Q: The target is an ACB domain-containing protein from Dikarya: MSSTDQKFEKARDIVNSLPKDGNDKPTTNEQLEFYGLYKQAIVGDVNTSRPGIMSFAERHKWDAWKAREGLSQEDAKTKYVEVSEELFIQSPWLNVLFLSSPLIASDSY

The starting binder is a nanobody, numbered sequentially along its chain: EVQLVESGGGLVQPGGSLRLSCAASGFSLSNYPVGWFRQAPGQEREFVALIFWDGSSIDYSDSAKGRFTISRDNAKNTVYLQMNSLKPEDTGVYFCAAQRLWTGVDGGETLSYWGQGTQVTVSS

A model of the two together, with the target as the first chain:
Amino acid sequence: MSSTDQKFEKARDIVNSLPKDGNDKPTTNEQLEFYGLYKQAIVGDVNTSRPGIMSFAERHKWDAWKAREGLSQEDAKTKYVEVSEELFIQSPWLNVLFLSSPLIASDSY
Amino acid sequence: EVQLVESGGGLVQPGGSLRLSCAASGFSLSNYPVGWFRQAPGQEREFVALIFWDGSSIDYSDSAKGRFTISRDNAKNTVYLQMNSLKPEDTGVYFCAAQRLWTGVDGGETLSYWGQGTQVTVSS
């Protein structure tokens, strides 16, 4: 498992543990960005049809995935880690989690 | 007993106003974007308005823009649709839906709840 894979999996686990209620939950745009980068990292380019308007949450998730079309899976993992670190640093609550965990330590490539 | 219940529909003259409510019980709307849709007899449901839980995005159909306002009160677990300048073509059953985006980064199926609808009739 590469260093990028290890960082990506750790960031995924931390983001997955974020509050789902209250003032500290990620914004809608952050949630969509995480989802889109995750799908691009695991699957690659979109390979399904755009959901209809009746499935507006799935449609927005699909659009976020589509917006990352063309990124390699490795680049999507790297970007996911970068975006998650920015979120952790700017949230006092999440910054405490980040500082107390070596999961998102930066490495040189 | 998870439910969305619409209320506030009725008969109104053209140019009139109605305020629809979409109240949730058994779950918190604070985690859900909520949409309003409508369906006239013999037609497919069409999008009317959408609001995300944090207010970061509000979207309206072309027919609703400028006349309808969607809002939410998370403390009351309710989403509203203020409908002004109503026209006969606004007649239909109005449904609210709550579909959760936040399923974690791994994805997973979106949770989706729909109400039973409230009738809006605009006629002279």
């Amino acid at each position: 498992m590469s260093s990028t894979d290890q960082k990506f999996e750790k960031a995924r686990d931390i983001v997955n543990s974020l509050p789902k209620d209250g003032n500290d939950k990620p914004t809608t745009n952050e949630q969509l960005e995480f989802y889109g980068l995750y799908k691009q990292a695991i699957v690659g380019d979109v390979n399904t049809s755009r959901p209809g308007i009746m499935s507006f949450a799935e449609r927005h998730k699909w659009d976020a995935w589509k917006a990352r079309e063309g990124l390699s899976q490795e680049d999507a993992k790297t970007k996911y880690v970068e975006v998650s670190e920015e979120l952790f640093i700017q949230s006092p609550w999440l910054n405490v989690l980040f500082l107390s965990s070596p999961l998102i330590a930066s490495d040189s490539y | 007993e998870v439910q969305l219940v619409e209320s506030g529909g009725g008969l109104v003259q053209p140019g009139g106003s109605l305020r629809l409510s979409c109240a949730a019980s058994g779950f918190s709307l604070s985690n859900y974007p909520v949409g309003w849709f409508r369906q006239a007899p013999g037609q497919e449901r069409e999008f009317v308005a959408l609001i995300f839980w944090d207010g970061s995005s509000i979207d309206y159909s072309d027919s609703a823009k400028g006349r309808f306002t969607i809002s939410r009160d998370n403390a009351k677990n309710t989403v509203y649709l203020q409908m002004n300048s109503l026209k006969p073509e606004d007649t239909g059953v109005y449904f609210c839906a709550a579909q959760r985006l936040w399923t974690g980064v791994d994805g997973g199926e979106t949770l989706s709840y729909w109400g039973q609808g409230t009738q809006v009739t605009v006629s002279s």

Where do they meet?

A: Target I53, M54 and F56 nestle against the nanobody's framework, CDR2 lies beside target T28, and CDR3 reaches across neighboring helices. All structures and effects here come from comparing computed models, not from measurement. Each variant is judged against the baseline, the best design so far.

Q: What does binder replacement Q99->M do?

A: Q99, in CDR3, hydrogen-bonds to the backbone of target M54, F56 and A57. The variant is predicted to bind far more weakly. No reliable complex emerges, probably because methionine cannot supply the amide's hydrogen bonds.

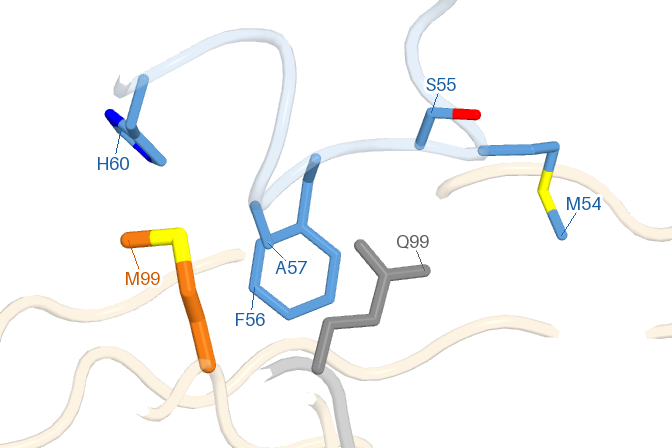
Q99->M near target M54, F56 and A57, with the old side chain gray, the new one orange and target residues blue. In every panel, a dashed line is a polar contact in that particular model; the text counts only contacts that most of the models share.

Q: And L50->T + D54->T + V105->Y?

A: L50 rests on target F56, D54 hydrogen-bonds to target T28, and V105 sits among target R12, V15, N16, Y38 and Y80. This ranks far lower. Its placement is uncertain; tyrosine may crowd the valine's niche, but no replacement can be blamed individually.

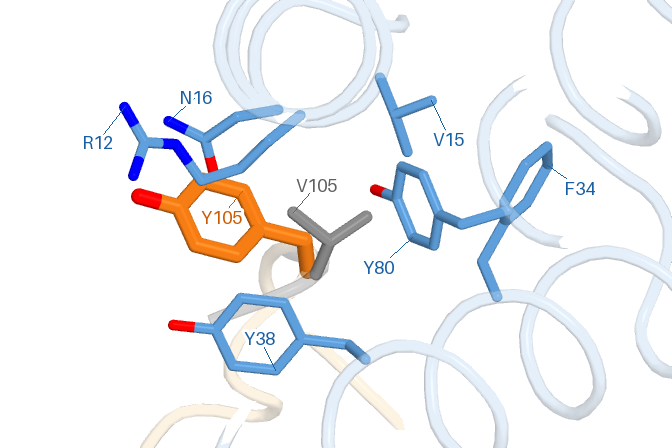
V105->Y among target R12, V15, N16, Y38 and Y80.

Q: What about V105->Q + E109->R + T110->Y?

A: V105 fills that niche, E109 has no lasting contact, and T110 hydrogen-bonds to target E58 and K61. The predicted effect is negative. Q105 only grazes target N16, and Y110 leans on E58 without either bond, so lost packing and bonding may both matter.

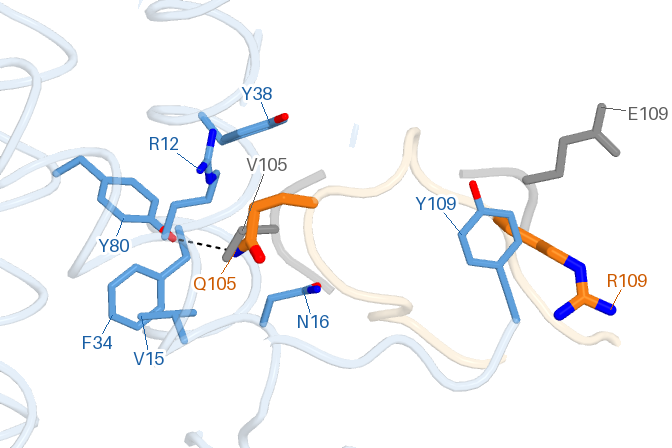
V105->Q + E109->R, with the target's R12, N16, Y38 and Y109.

Q: How does S56->T fare?

A: S56, in CDR2, just brushes target T28. The ranking is essentially unchanged. Threonine makes no persistent contact, suggesting little was at stake.

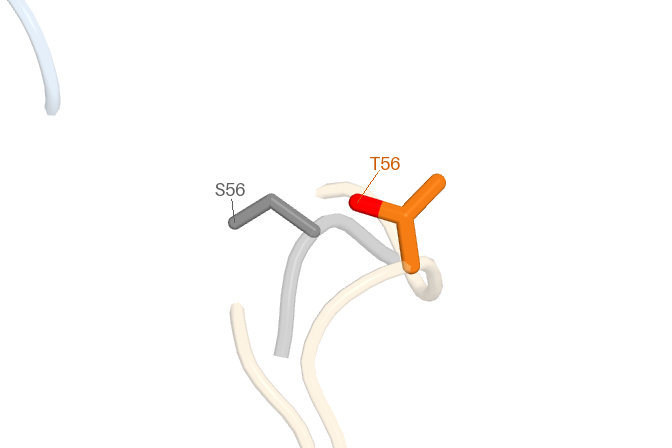
S56->T, with the old binder laid onto the new pose.

Q: And next door, S57->I?

A: S57 has no stable contact with the target. This variant is predicted to bind much more tightly and becomes the baseline. Isoleucine lightly touches target T28, L32 and H60. It may extend the nonpolar interface, though such light contacts hardly explain the size of the gain.

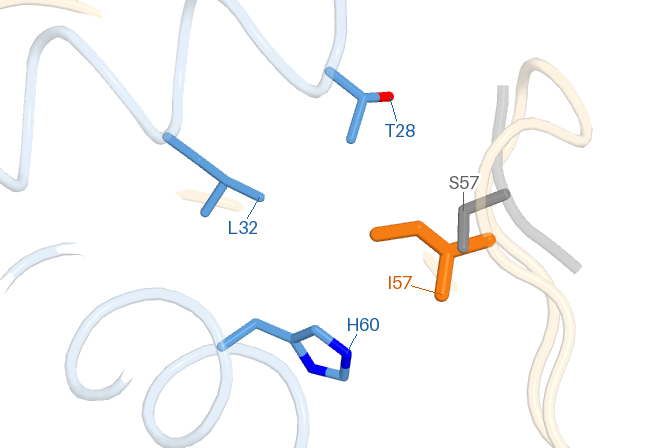
S57->I beside target T28, L32 and H60.

Q: What happens with L50->K + I57->H + G108->Y?

A: L50 contacts target F56, I57 makes those light contacts, and the G108 backbone hydrogen-bonds to target K61. The combination is expected to reduce affinity sharply. No dependable pose is found; placing lysine's charge against F56 is one possible cause.

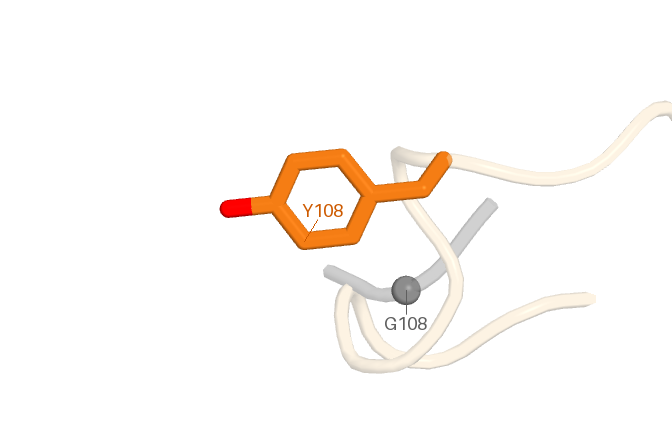
G108->Y, with the variant laid onto the baseline's pose.

Q: And D106->N?

A: In this baseline, D106 of CDR3 hydrogen-bonds to target N16. Predicted binding stays about level. Asparagine merely skims N16, and binder V105 loses its packing against target V15, so the bond looks dispensable.

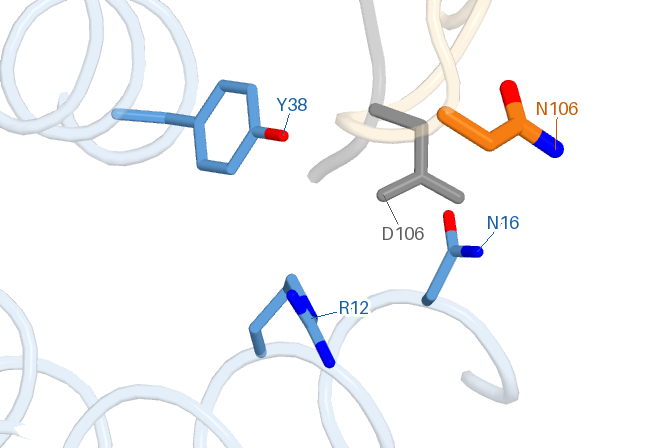
D106->N near target R12, N16 and Y38.

Q: What of G35->R + D54->R + S56->T?

A: G35 grazes target F56, while D54 bonds to target T28 and S56 brushes it. The variant is predicted to bind far worse, with no trustworthy arrangement. S56->T alone was neutral earlier, which casts suspicion on the bulky, charged arginines.

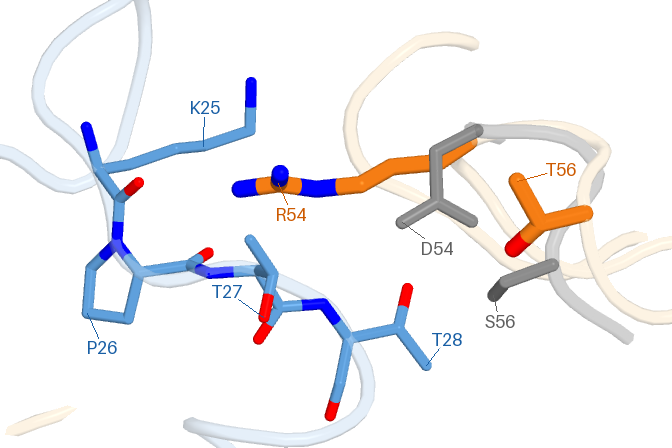
D54->R + S56->T laid onto the baseline's pose, near target K25, T27 and T28.

Q: How about Q99->D?

A: Q99 still holds the target backbone at M54, F56 and A57. The predicted effect is strongly negative. Of those bonds, aspartate keeps only the one to A57, and binder T110 loses its bond to target K61. Being shorter and, like methionine, lacking a hydrogen-bond donor, aspartate probably cannot stand in for the amide.

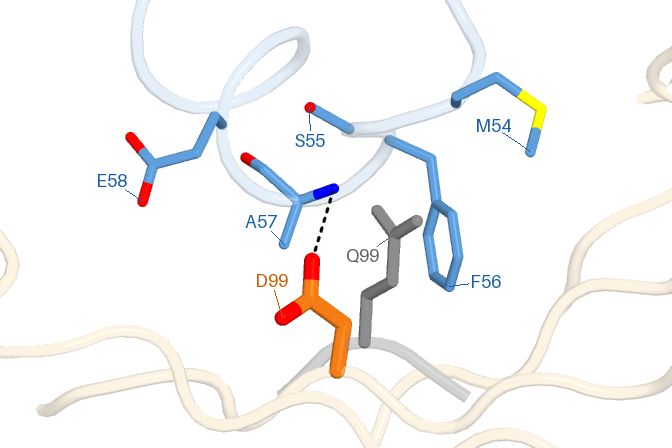
Q99->D beside target M54, S55, F56 and A57.

Q: And N31->T + P33->A + W53->E?

A: In CDR1, N31 hydrogen-bonds to target K20 and D21, and P33 lies against target F56. W53, in CDR2, covers target K25, T28 and Q31. Together the replacements are expected to enhance affinity, and they join I57 in the baseline. T31 rests on D21, A33 retains F56, and E53 hydrogen-bonds to T28 and Q31. Glutamate may suit this polar patch better than tryptophan, but its share is not isolated.

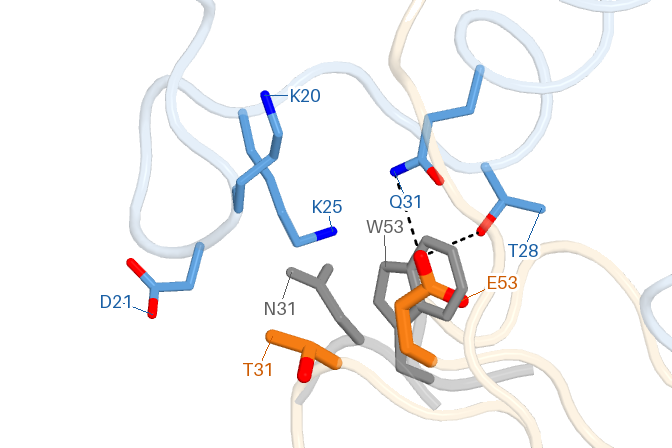
W53->E + N31->T near target K20, D21, K25, T28 and Q31.

Q: What does V34->K + G35->R + S56->G do?

A: V34 and G35 lightly touch target F56, and S56 skims target T28 and N29. This ranks much lower. The complex is too uncertain to read, but long charged side chains plausibly disturb the nanobody's fold or its seat for F56.

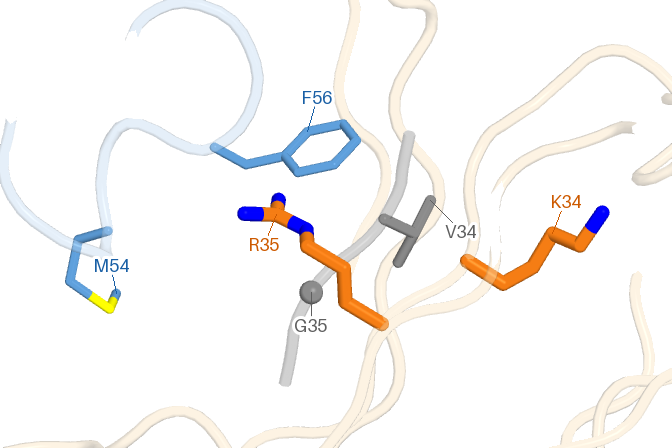
G35->R + V34->K near target M54 and F56.

Q: And D106->S?

A: D106 now only brushes target N16 and Y38. The predicted effect is neutral. Serine settles against Y38, suggesting the charge is unnecessary.

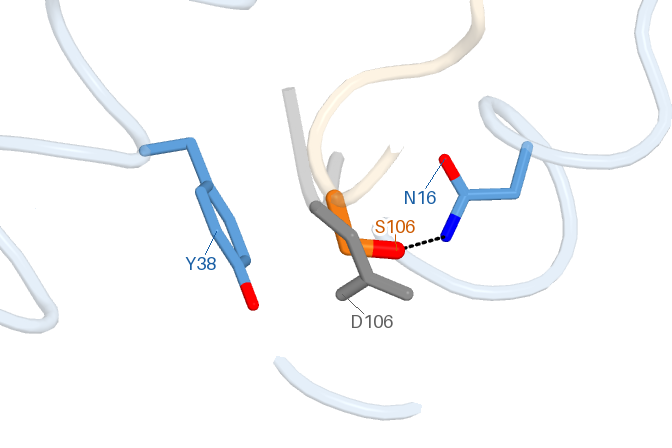
D106->S beside target N16 and Y38.

Q: What about G35->W + R100->E + D106->I?

A: The old contacts are all faint: G35 with target F56, R100 with target K20, and D106 with target N16 and Y38. Much weaker binding is predicted, without a credible pose. Crowding at position 35 would fit the arginine variants too, though it never changes alone.

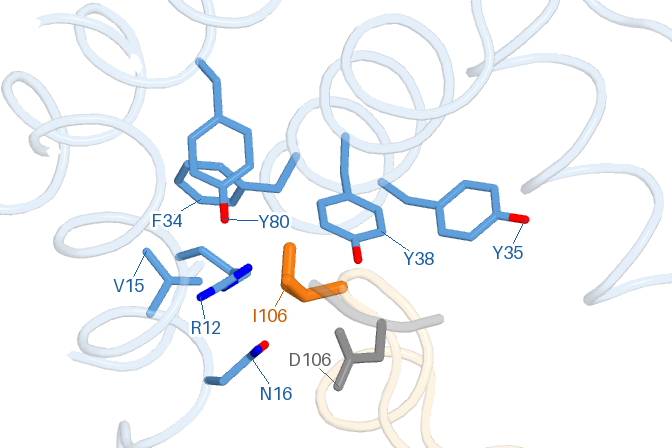
D106->I among target N16, Y35, Y38 and Y80.

Q: And D106->E?

A: Again D106 starts with glancing contacts to target N16 and Y38. The variant ranks about the same. The longer glutamate lies against Y38 and hydrogen-bonds to target Y80, a gain perhaps offset by the cost of shedding water.

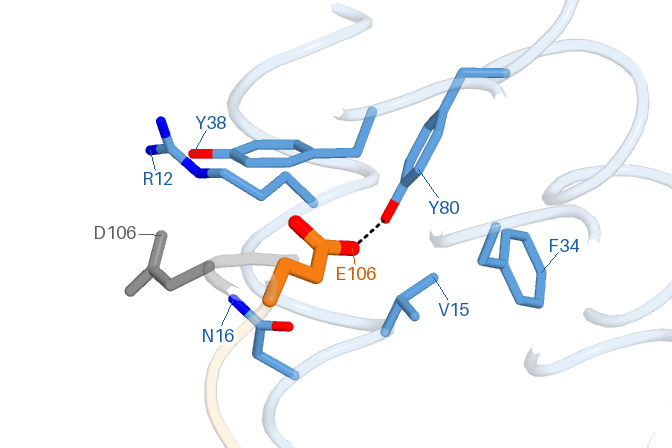
D106->E near target N16, Y38 and Y80.

Q: How does S56->E + V105->I + G107->D fare?

A: S56 grazes target T28 and N29. V105 contacts target V15 and bonds through its backbone to target N16, while G107 skims target Y35 and K61. Expected affinity hardly moves. E56 hydrogen-bonds to target T27, T28 and N29, and D107 forms a salt bridge with target K39. However, I105 only brushes N16 and binder E53 loses its bonds, so gains and losses may cancel.

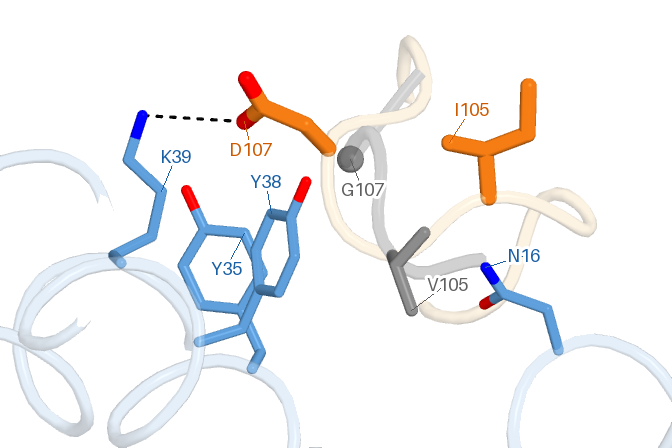
V105->I + G107->D near target N16, Y35, Y38 and K39, with the old binder laid onto the new pose.

Q: And V34->W + I57->Y + Q99->Y?

A: V34 grazes target F56, I57 now rests against target T28 and H60, and Q99 grips the target backbone. The variant is predicted to bind far worse. W34 and Y57 make no lasting contact, while Y99 lies on F56 and A57 and trades the backbone bonds for one to H60. That loss echoes the other Q99 variants, although all the added bulk could contribute.

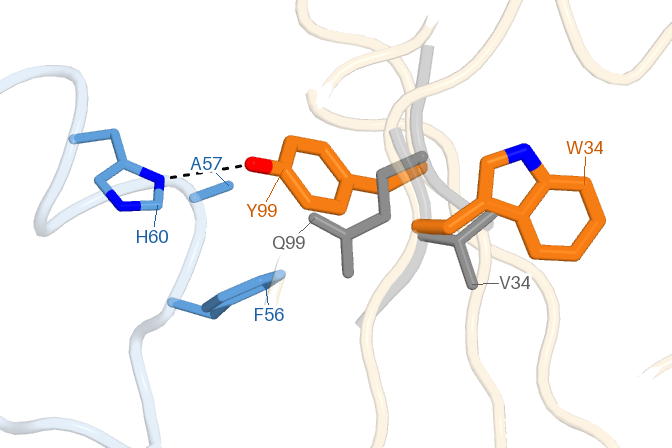
Q99->Y + V34->W near target F56, A57 and H60, with the old binder laid onto the new pose.

Q: Which design comes out on top?

A: The one carrying N31->T + P33->A + W53->E + S57->I. It ranks far higher than the start, with moderate confidence in its predicted interface. Its sequence is: EVQLVESGGGLVQPGGSLRLSCAASGFSLSTYAVGWFRQAPGQEREFVALIFEDGSIIDYSDSAKGRFTISRDNAKNTVYLQMNSLKPEDTGVYFCAAQRLWTGVDGGETLSYWGQGTQVTVSS

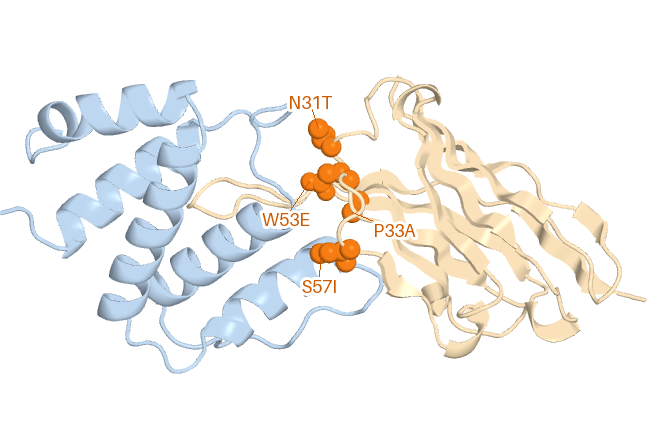
The final complex, with the target pale blue, the binder pale orange and side chains differing from the start as orange spheres.

Q: So what does this target want from a binder?

A: The predictions favor a largely nonpolar cradle for target I53, M54 and F56, including binder F37, F47, L50 and W114, with glutamine at 99 bonding to the target backbone. They favor isoleucine at 57 and, as a set, T31, A33 and E53. The best design also keeps D54 bonded to target T28, compact V105 against target V15, and G108 and T110 bonded to target K61.

Binder positions 56 and 106 tolerate several polar side chains, and extra hydrogen bonds there bring no clear predicted gain. The models argue against replacing Q99 and, less certainly because those replacements come in groups, against bulky or charged residues at 34 and 35 and polar ones at 50.